The target was YajD, a putative HNH nuclease from Bacillales. Its binding site combined helical surfaces with a short strand and adjoining loops, and presented hydrophobic side chains among several arginines and lysines.

Target sequence: MNFYKLKIWKNKRVKVLKRDSYECQECKRYGRNRTATTVHHCNPLETHPQWRLESWNLLSLCTTCHDKMHDRNNNVLTTLGEYWRERVTKVSPLPRNISTKQQRTEEEDLFQ

Starting binder, a 112-residue nanobody (VHH): EVQLVESGGGLVQAGGSLRLSCVASGISLKNAWLAWYRQPPGNERDWVATIIGSNTYYADSVKGRFTVSRDNAKNTLYLQMNSLEPEDTATYYCWDLIRDIWGQGTLVTVSS

Predicted complex (target, then binder):
Amino acid sequence: MNFYKLKIWKNKRVKVLKRDSYECQECKRYGRNRTATTVHHCNPLETHPQWRLESWNLLSLCTTCHDKMHDRNNNVLTTLGEYWRERVTKVSPLPRNISTKQQRTEEEDLFQ
Amino acid sequence: EVQLVESGGGLVQAGGSLRLSCVASGISLKNAWLAWYRQPPGNERDWVATIIGSNTYYADSVKGRFTVSRDNAKNTLYLQMNSLEPEDTATYYCWDLIRDIWGQGTLVTVSS
Repeated sequence: MNFYKLKIWKNKRVKVLKRDSYECQECKRYGRNRTATTVHHCNPLETHPQWRLESWNLLSLCTTCHDKMHDRNNNVLTTLGEYWRERVTKVSPLPRNISTKQQRTEEEDLFQ
Repeated sequence: EVQLVESGGGLVQAGGSLRLSCVASGISLKNAWLAWYRQPPGNERDWVATIIGSNTYYADSVKGRFTVSRDNAKNTLYLQMNSLEPEDTATYYCWDLIRDIWGQGTLVTVSS
């Protein structure tokens, strides 16, 4: 079933848009006011399905800014998309790294 | 111009309480994504708490002791800190995540 057609998503989308006053948050970052029409998963649905309904992972964007988040040719986030992914993760209730050494070791294990 | 100004820091005995305030001017905090960070002496800034809409999130080290809240009428973010420990000694900063604006900080010193 397509997640974006589910009632639980449609309800969550509306709640997020209302939370953000229907304003594009990327445009707001530059002091601009533009209507949001899309709710973006900063940590993408495909890689982090466990966060698909988490308010801290959901960002209201206008169509233009949403298109800037995705490199559709390679199915990855752009540099701007990665900027937002990193930023929202910093304020999330996720476990924080205890040390840089521990974090690097875990990443090395994943790539081997 | 946009400013965030923290206040309410000071010297307190272990086990005591303080309430920090962060007053905004030039922007509304109503729909802002807001966080408290702290920087212990000689260390990096650590995430403390986040409020996004009606959702609140806390670092494990402060969960159950600290409460973040927002008063939209006063355009003010609060951090209520109870059962303070010497390890809570730090400069506390408020942060508007969307606009990437930090306050200047307020020093909290917890003596044993």

All structures and binding outcomes described here were computed, and none was measured. Residues are numbered sequentially along each chain, not by an antibody scheme.

In the starting model, the binder's CDR1 and CDR2 loops covered target R19–S21, S55 and W56, while CDR3 lay against target Q25, K28, W84, R87 and V91. Framework residues reached the target stretch from K90 to P93. Each step made one or more swaps in the parent, meaning the best binder up to that point.

## Step 1

W33→D, I52→W and Y57→F together ranked far worse than the parent, and the variant could not be placed reliably on the target. Binder W33 had rested against target R19, L58, L59 and V88 and hydrogen-bonded to D20, while binder I52 and Y57 both touched target W56. Aspartate would remove the large ring and bring a negative charge near target D20, a plausible cause that was not isolated.

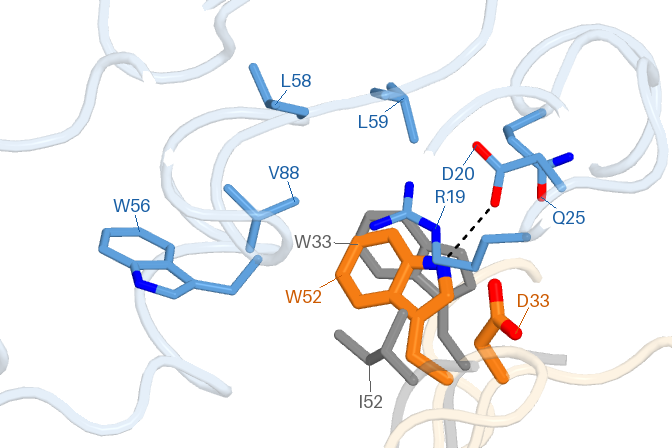
W33→D and I52→W near target R19, D20, W56 and V88, with old side chains in gray, new ones in orange and target residues in blue. The close-ups each come from a single predicted structure, whose polar contacts are dashed; the description keeps to bonds found in a majority of the models.

## Step 2

N55→M, Y57→M and R99→D gave a large predicted loss. Binder M55 touched target S55 without the former hydrogen bond, M57 kept target W56 but lost P93, and D99 made no stable contact. The bond from binder W33 to target D20 also disappeared. These losses probably outweighed any benefit of removing a positive charge beside target K28.

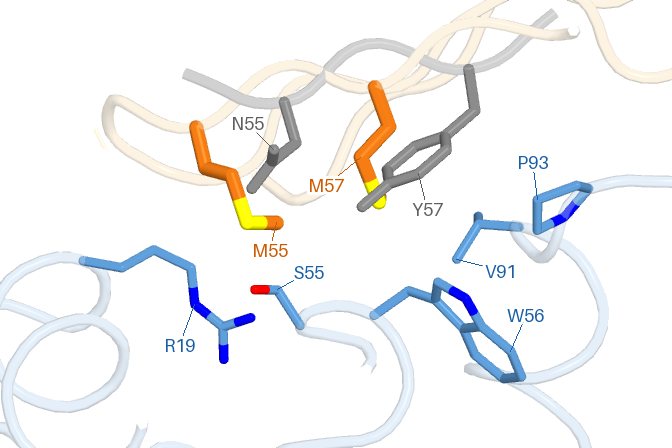
Y57→M and N55→M with target S55, W56 and P93.

## Step 3

The combination of I52→L, R99→S and D100→R was predicted to be severely damaging. No dependable binding arrangement emerged. In the parent, D100 formed a salt bridge with target R87, so an arginine there may have turned attraction into repulsion. Reshaping binder I52, which had lain against target R19 and W56, could also have contributed.

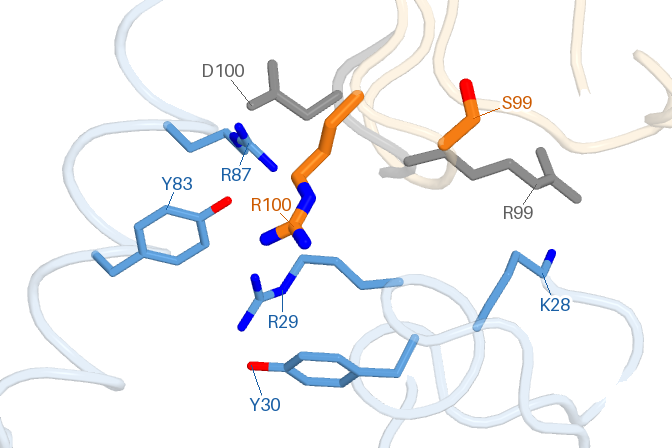
D100→R and R99→S, with the variant laid onto the parent's pose, beside target K28, R29 and R87.

## Step 4

With I52→Y, N55→G and L97→W, predicted affinity decreased sharply. Binder W97 spread across target W84, R87, V88, S92 and P93, and binder Y52 hydrogen-bonded to target D20 while leaving W56. However, the nanobody shifted, and the hydrogen bonds from its positions 33, 37 and 55 to target D20, K90 and S55, respectively, were lost. The larger rings may have won their contacts by displacing the rest of the interface.

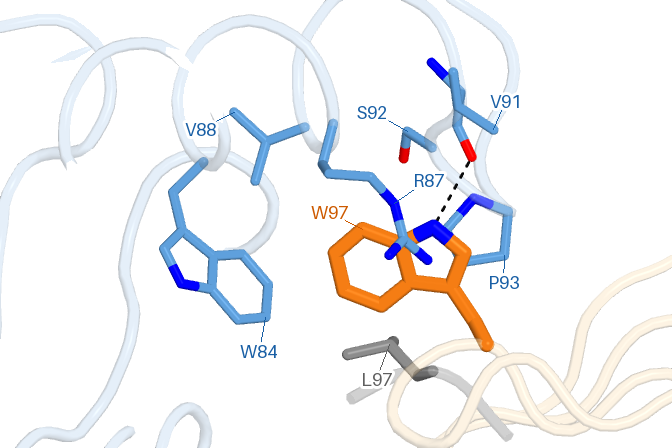
L97→W among target W84, R87, V88, V91, S92 and P93.

## Step 5

For N31→D, W95→E and L97→E, the predicted effect was strongly negative, and the binder's position became uncertain. Its W95 and L97 had both leaned on target R87 and V91. Although acids might seem suited to an arginine, this patch probably needed nonpolar cover. The altered partner for target S21 at binder position 31 was another possible cost.

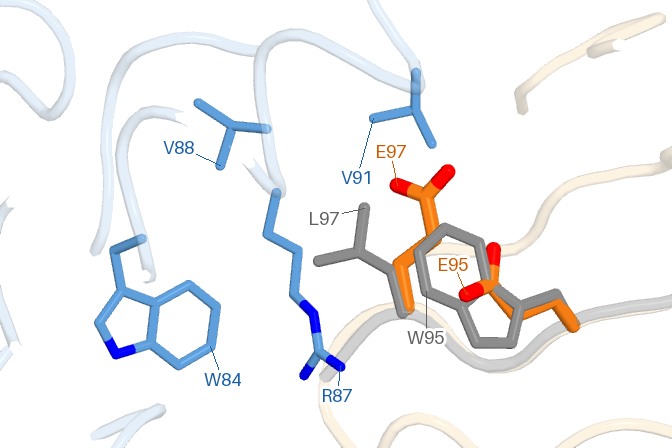
L97→E and W95→E, with the variant superimposed on the parent's pose, near target R87 and V91.

## Step 6

The single swap D100→Y ranked far worse. Tyrosine still lay against target R87 but could not form the salt bridge, and binder W95 lost its own contact with that arginine. This suggested that the negative charge at position 100 mattered, perhaps partly by holding target R87 against the tryptophan.

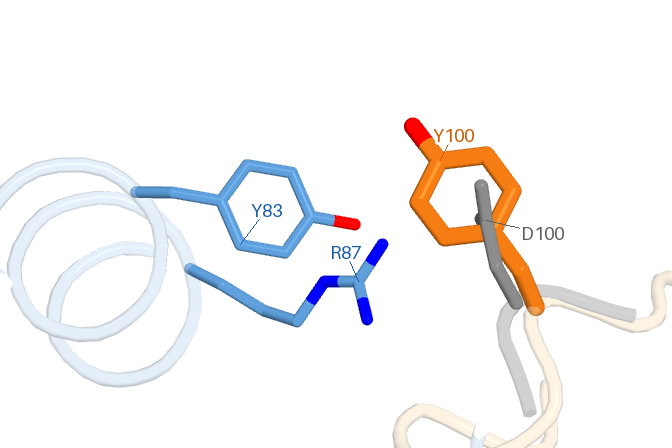
D100→Y beside target Y83 and R87.

## Step 7

T50→V, I98→T and D100→A produced a large predicted loss, with no trustworthy model of the complex. Valine lacked the hydroxyl with which binder T50 could bond to the backbone of target V91. Threonine offered less nonpolar surface than binder I98 to target Q25, K28 and W84, and alanine could not pair with the charge of target R87. Their separate effects were unresolved.

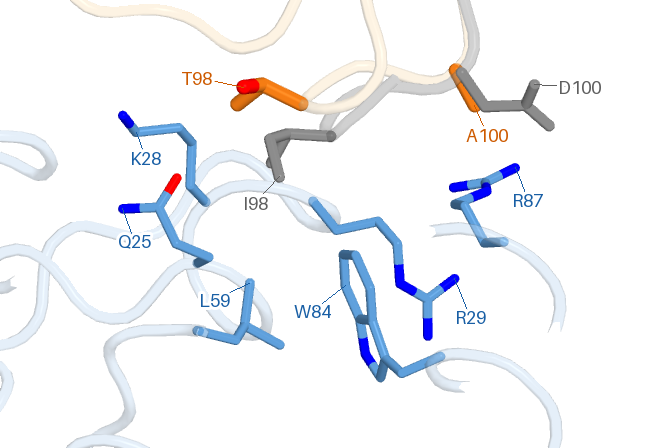
I98→T and D100→A, with the variant laid onto the parent's pose, near target Q25, K28, W84 and R87.

## Step 8

R99→L was predicted to be tolerated, ranking about level with the parent, and was not kept. The arginine had touched target K28 despite their like charges, whereas leucine only grazed target K28 and R29. Relief of repulsion may have been offset by the looser contact, or neither may have mattered much.

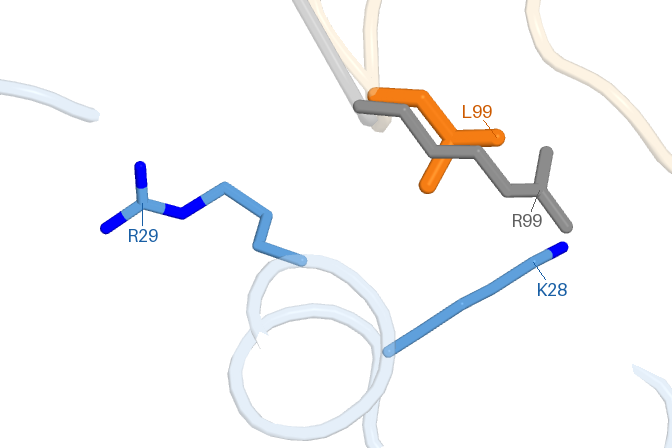
R99→L beside target K28 and R29.

## Step 9

I98→Y lowered predicted affinity steeply and left the binding geometry undetermined. Isoleucine had fitted against target Q25, K28 and W84. Because this swap came alone, it pointed directly to position 98, where the space apparently suited a compact aliphatic side chain better than a long, hydroxyl-tipped ring.

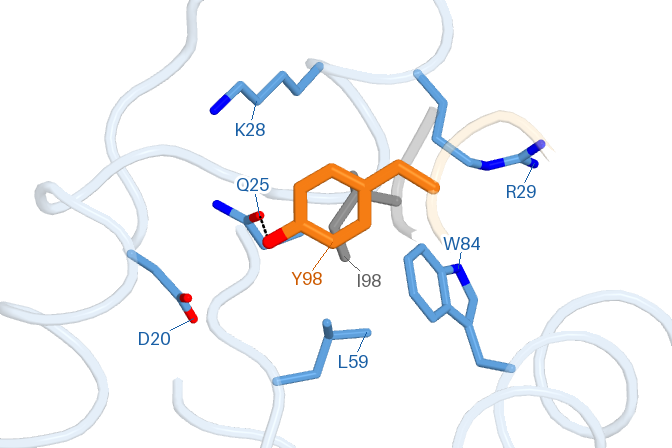
I98→Y with target Q25, K28, R29 and W84.

## Step 10

L97→I was predicted to be advantageous, and this variant became the parent. Like leucine, isoleucine touched target R87 and V91 and hydrogen-bonded to R87 through its backbone. The unchanged contacts did not explain the gain, although branching closer to the backbone might have improved the fit or steadied CDR3.

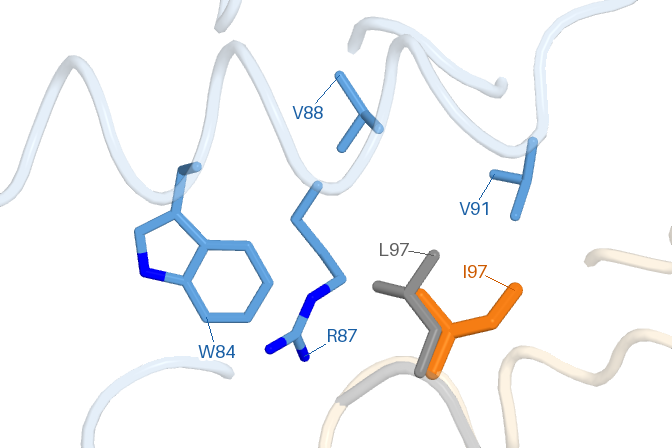
L97→I with target W84, R87, V88 and V91.

## Step 11

Y57→Q ranked far below the new parent. Glutamine retained target P93 but lost W56. Elsewhere, binder N55 lost its hydrogen bond to target S55, and binder W47 and W95 parted from target S92 and R87, respectively. A new bond from the backbone of binder I98 to target R87 did not compensate. The tyrosine ring probably supported the wider interface by spanning target W56 and P93.

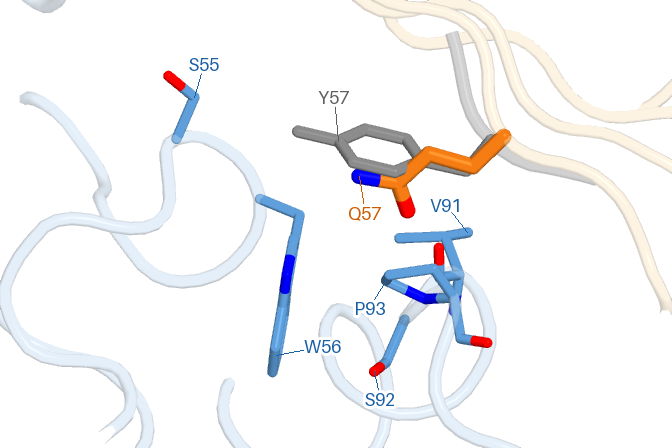
Y57→Q near target S55, W56, S92 and P93.

## Step 12

Together, N31→E, W33→L and W95→D were predicted to be highly damaging, and no convincing placement was found. The swaps removed the tryptophan that bonded to target D20 and the one that covered target R87 and V91, and also changed the partner of target S21. As in steps 1 and 5, tryptophan loss was a likely cause, confounded by accompanying swaps.

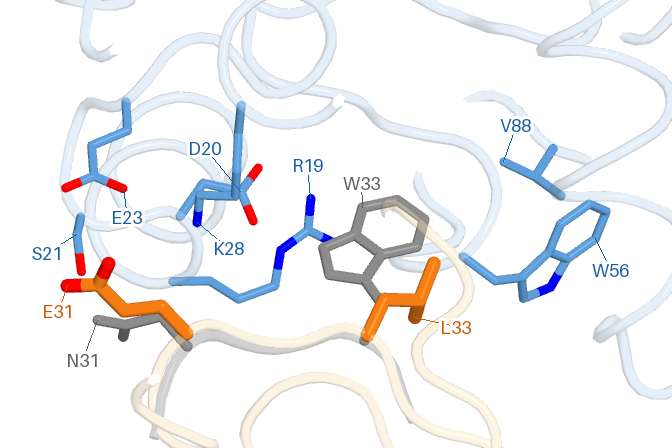
W33→L and N31→E, with the variant overlaid on the parent's pose, near target R19, D20, S21 and V88.

## Step 13

R99→L, now made in the parent carrying I97, left predicted affinity essentially unchanged and again was not retained. This time leucine rested against target K28. Keeping that contact while removing the like charge was thus not enough for a predicted gain.

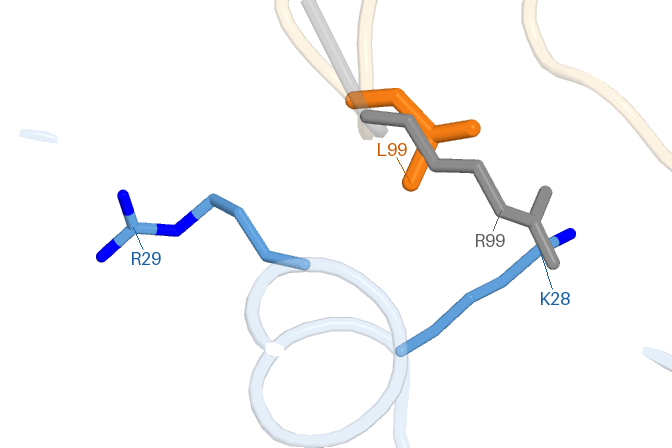
R99→L with target K28 and R29.

## Step 14

K30→S, Y58→F and R99→L yielded a predicted gain, and all three passed into the next parent. Binder L99 again lay against target K28, while binder positions 30 and 58 had no persistent target contact before or after. Since R99→L alone had been neutral, one or both of the other swaps presumably contributed, possibly in concert with it. The contacts did not reveal how.

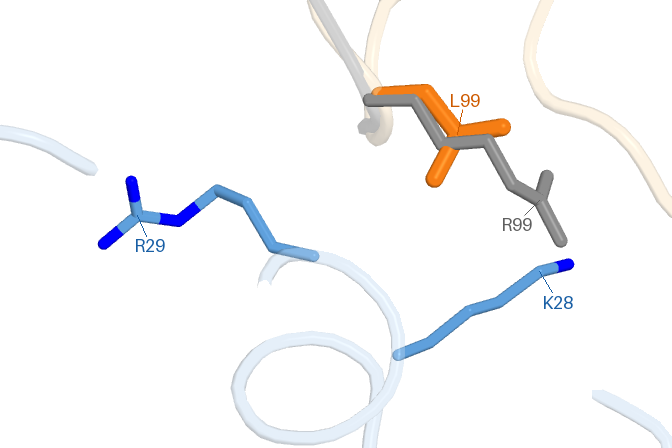
R99→L next to target K28 and R29.

## Step 15

T50→F, G53→D and I97→W had a strongly negative predicted effect, and the complex could not be modelled with confidence. Each swap added bulk, at binder positions 50 and 97 beside target V91 and at a glycine that had only brushed target R19. Crowding was a reasonable inference, consistent with the shift that accompanied W97 in step 4. Phenylalanine also lacked the hydrogen-bonding hydroxyl of T50.

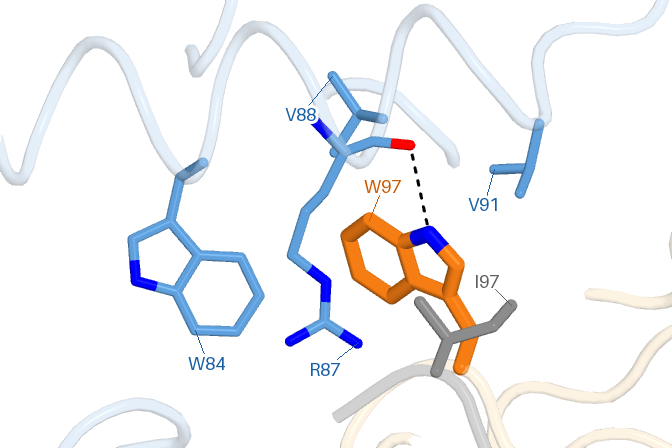
I97→W with target W84, R87, V88 and V91.

## Step 16

The variant with N31→V, L99→M and D100→H ranked much worse and sat differently on the target. Binder H100 met target E106 and L110 in place of R87, binder V31 lost the bond to target S21 and only skimmed M1, and binder M99 had no lasting partner. Loss of the salt bridge and the hydrogen bond may have released the original arrangement.

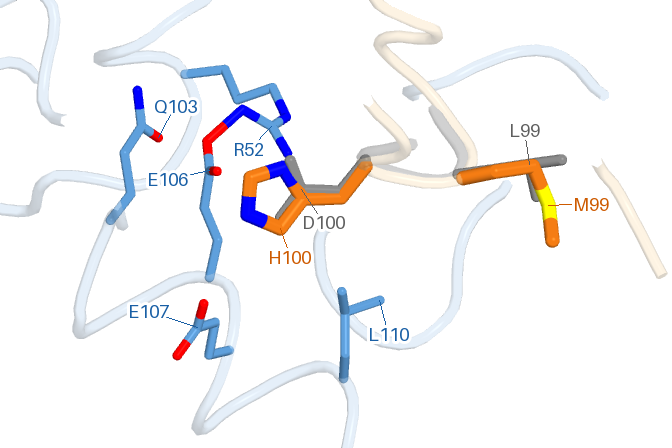
D100→H and L99→M, with the parent laid onto the new pose, near target E106, E107 and L110.

## Step 17

N31→L alone brought a large predicted loss. The hydrogen bond to target S21 vanished, and the leucine's backbone bonded to target K28 instead. Leucine is close to asparagine in size but has no side-chain amide, which suggested that polar pairing was what this position supplied.

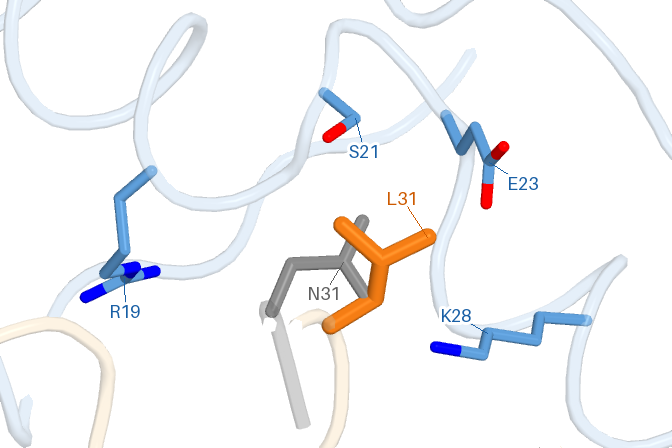
N31→L near target R19, S21, E23 and K28.

## Final design and target preferences

The best design overall came from step 14. It carried K30→S, Y58→F, L97→I and R99→L, ranked far better than the starting nanobody and had a confidently predicted interface.

Final sequence: EVQLVESGGGLVQAGGSLRLSCVASGISLSNAWLAWYRQPPGNERDWVATIIGSNTYFADSVKGRFTVSRDNAKNTLYLQMNSLEPEDTATYYCWDIILDIWGQGTLVTVSS

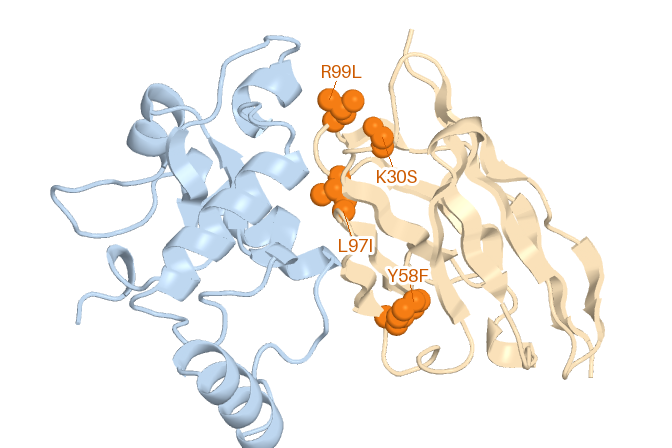
The whole final complex, with the target in pale blue, the binder in pale orange and side chains that differ from the start as orange spheres.

The predictions favored a binder that covered target R87 and V91 with W95 and a branched aliphatic residue at 97, preferably isoleucine, while an acid at 100 paired with that arginine. Single swaps also supported a compact hydrophobic residue at 98 against target Q25 and W84, a tyrosine ring at 57 across target W56 and P93, and a hydrogen-bonding asparagine at 31 for target S21.

Binder W33, T50, I52, N55 and W95 were changed only in combinations, so the case for keeping them was less direct. W33 joined broad packing with a bond to target D20, I52 gave nonpolar cover to target R19 and W56, and the small polar T50 and N55 bonded to target V91 and S55. Framework Y37 and W47 engaged target K90–P93 but were never varied. Binder position 99 accepted either arginine or leucine.

The predictions disfavored removing the acid at 100, the amide at 31 or the ring at 57, and placing tyrosine at 98. They also went against combinations that put acids at 33, 95 or 97, or large rings at 50, 52 or 97. Overall, they favored conservative reshaping at the center of the interface, with its hydrogen bonds and salt bridge left intact.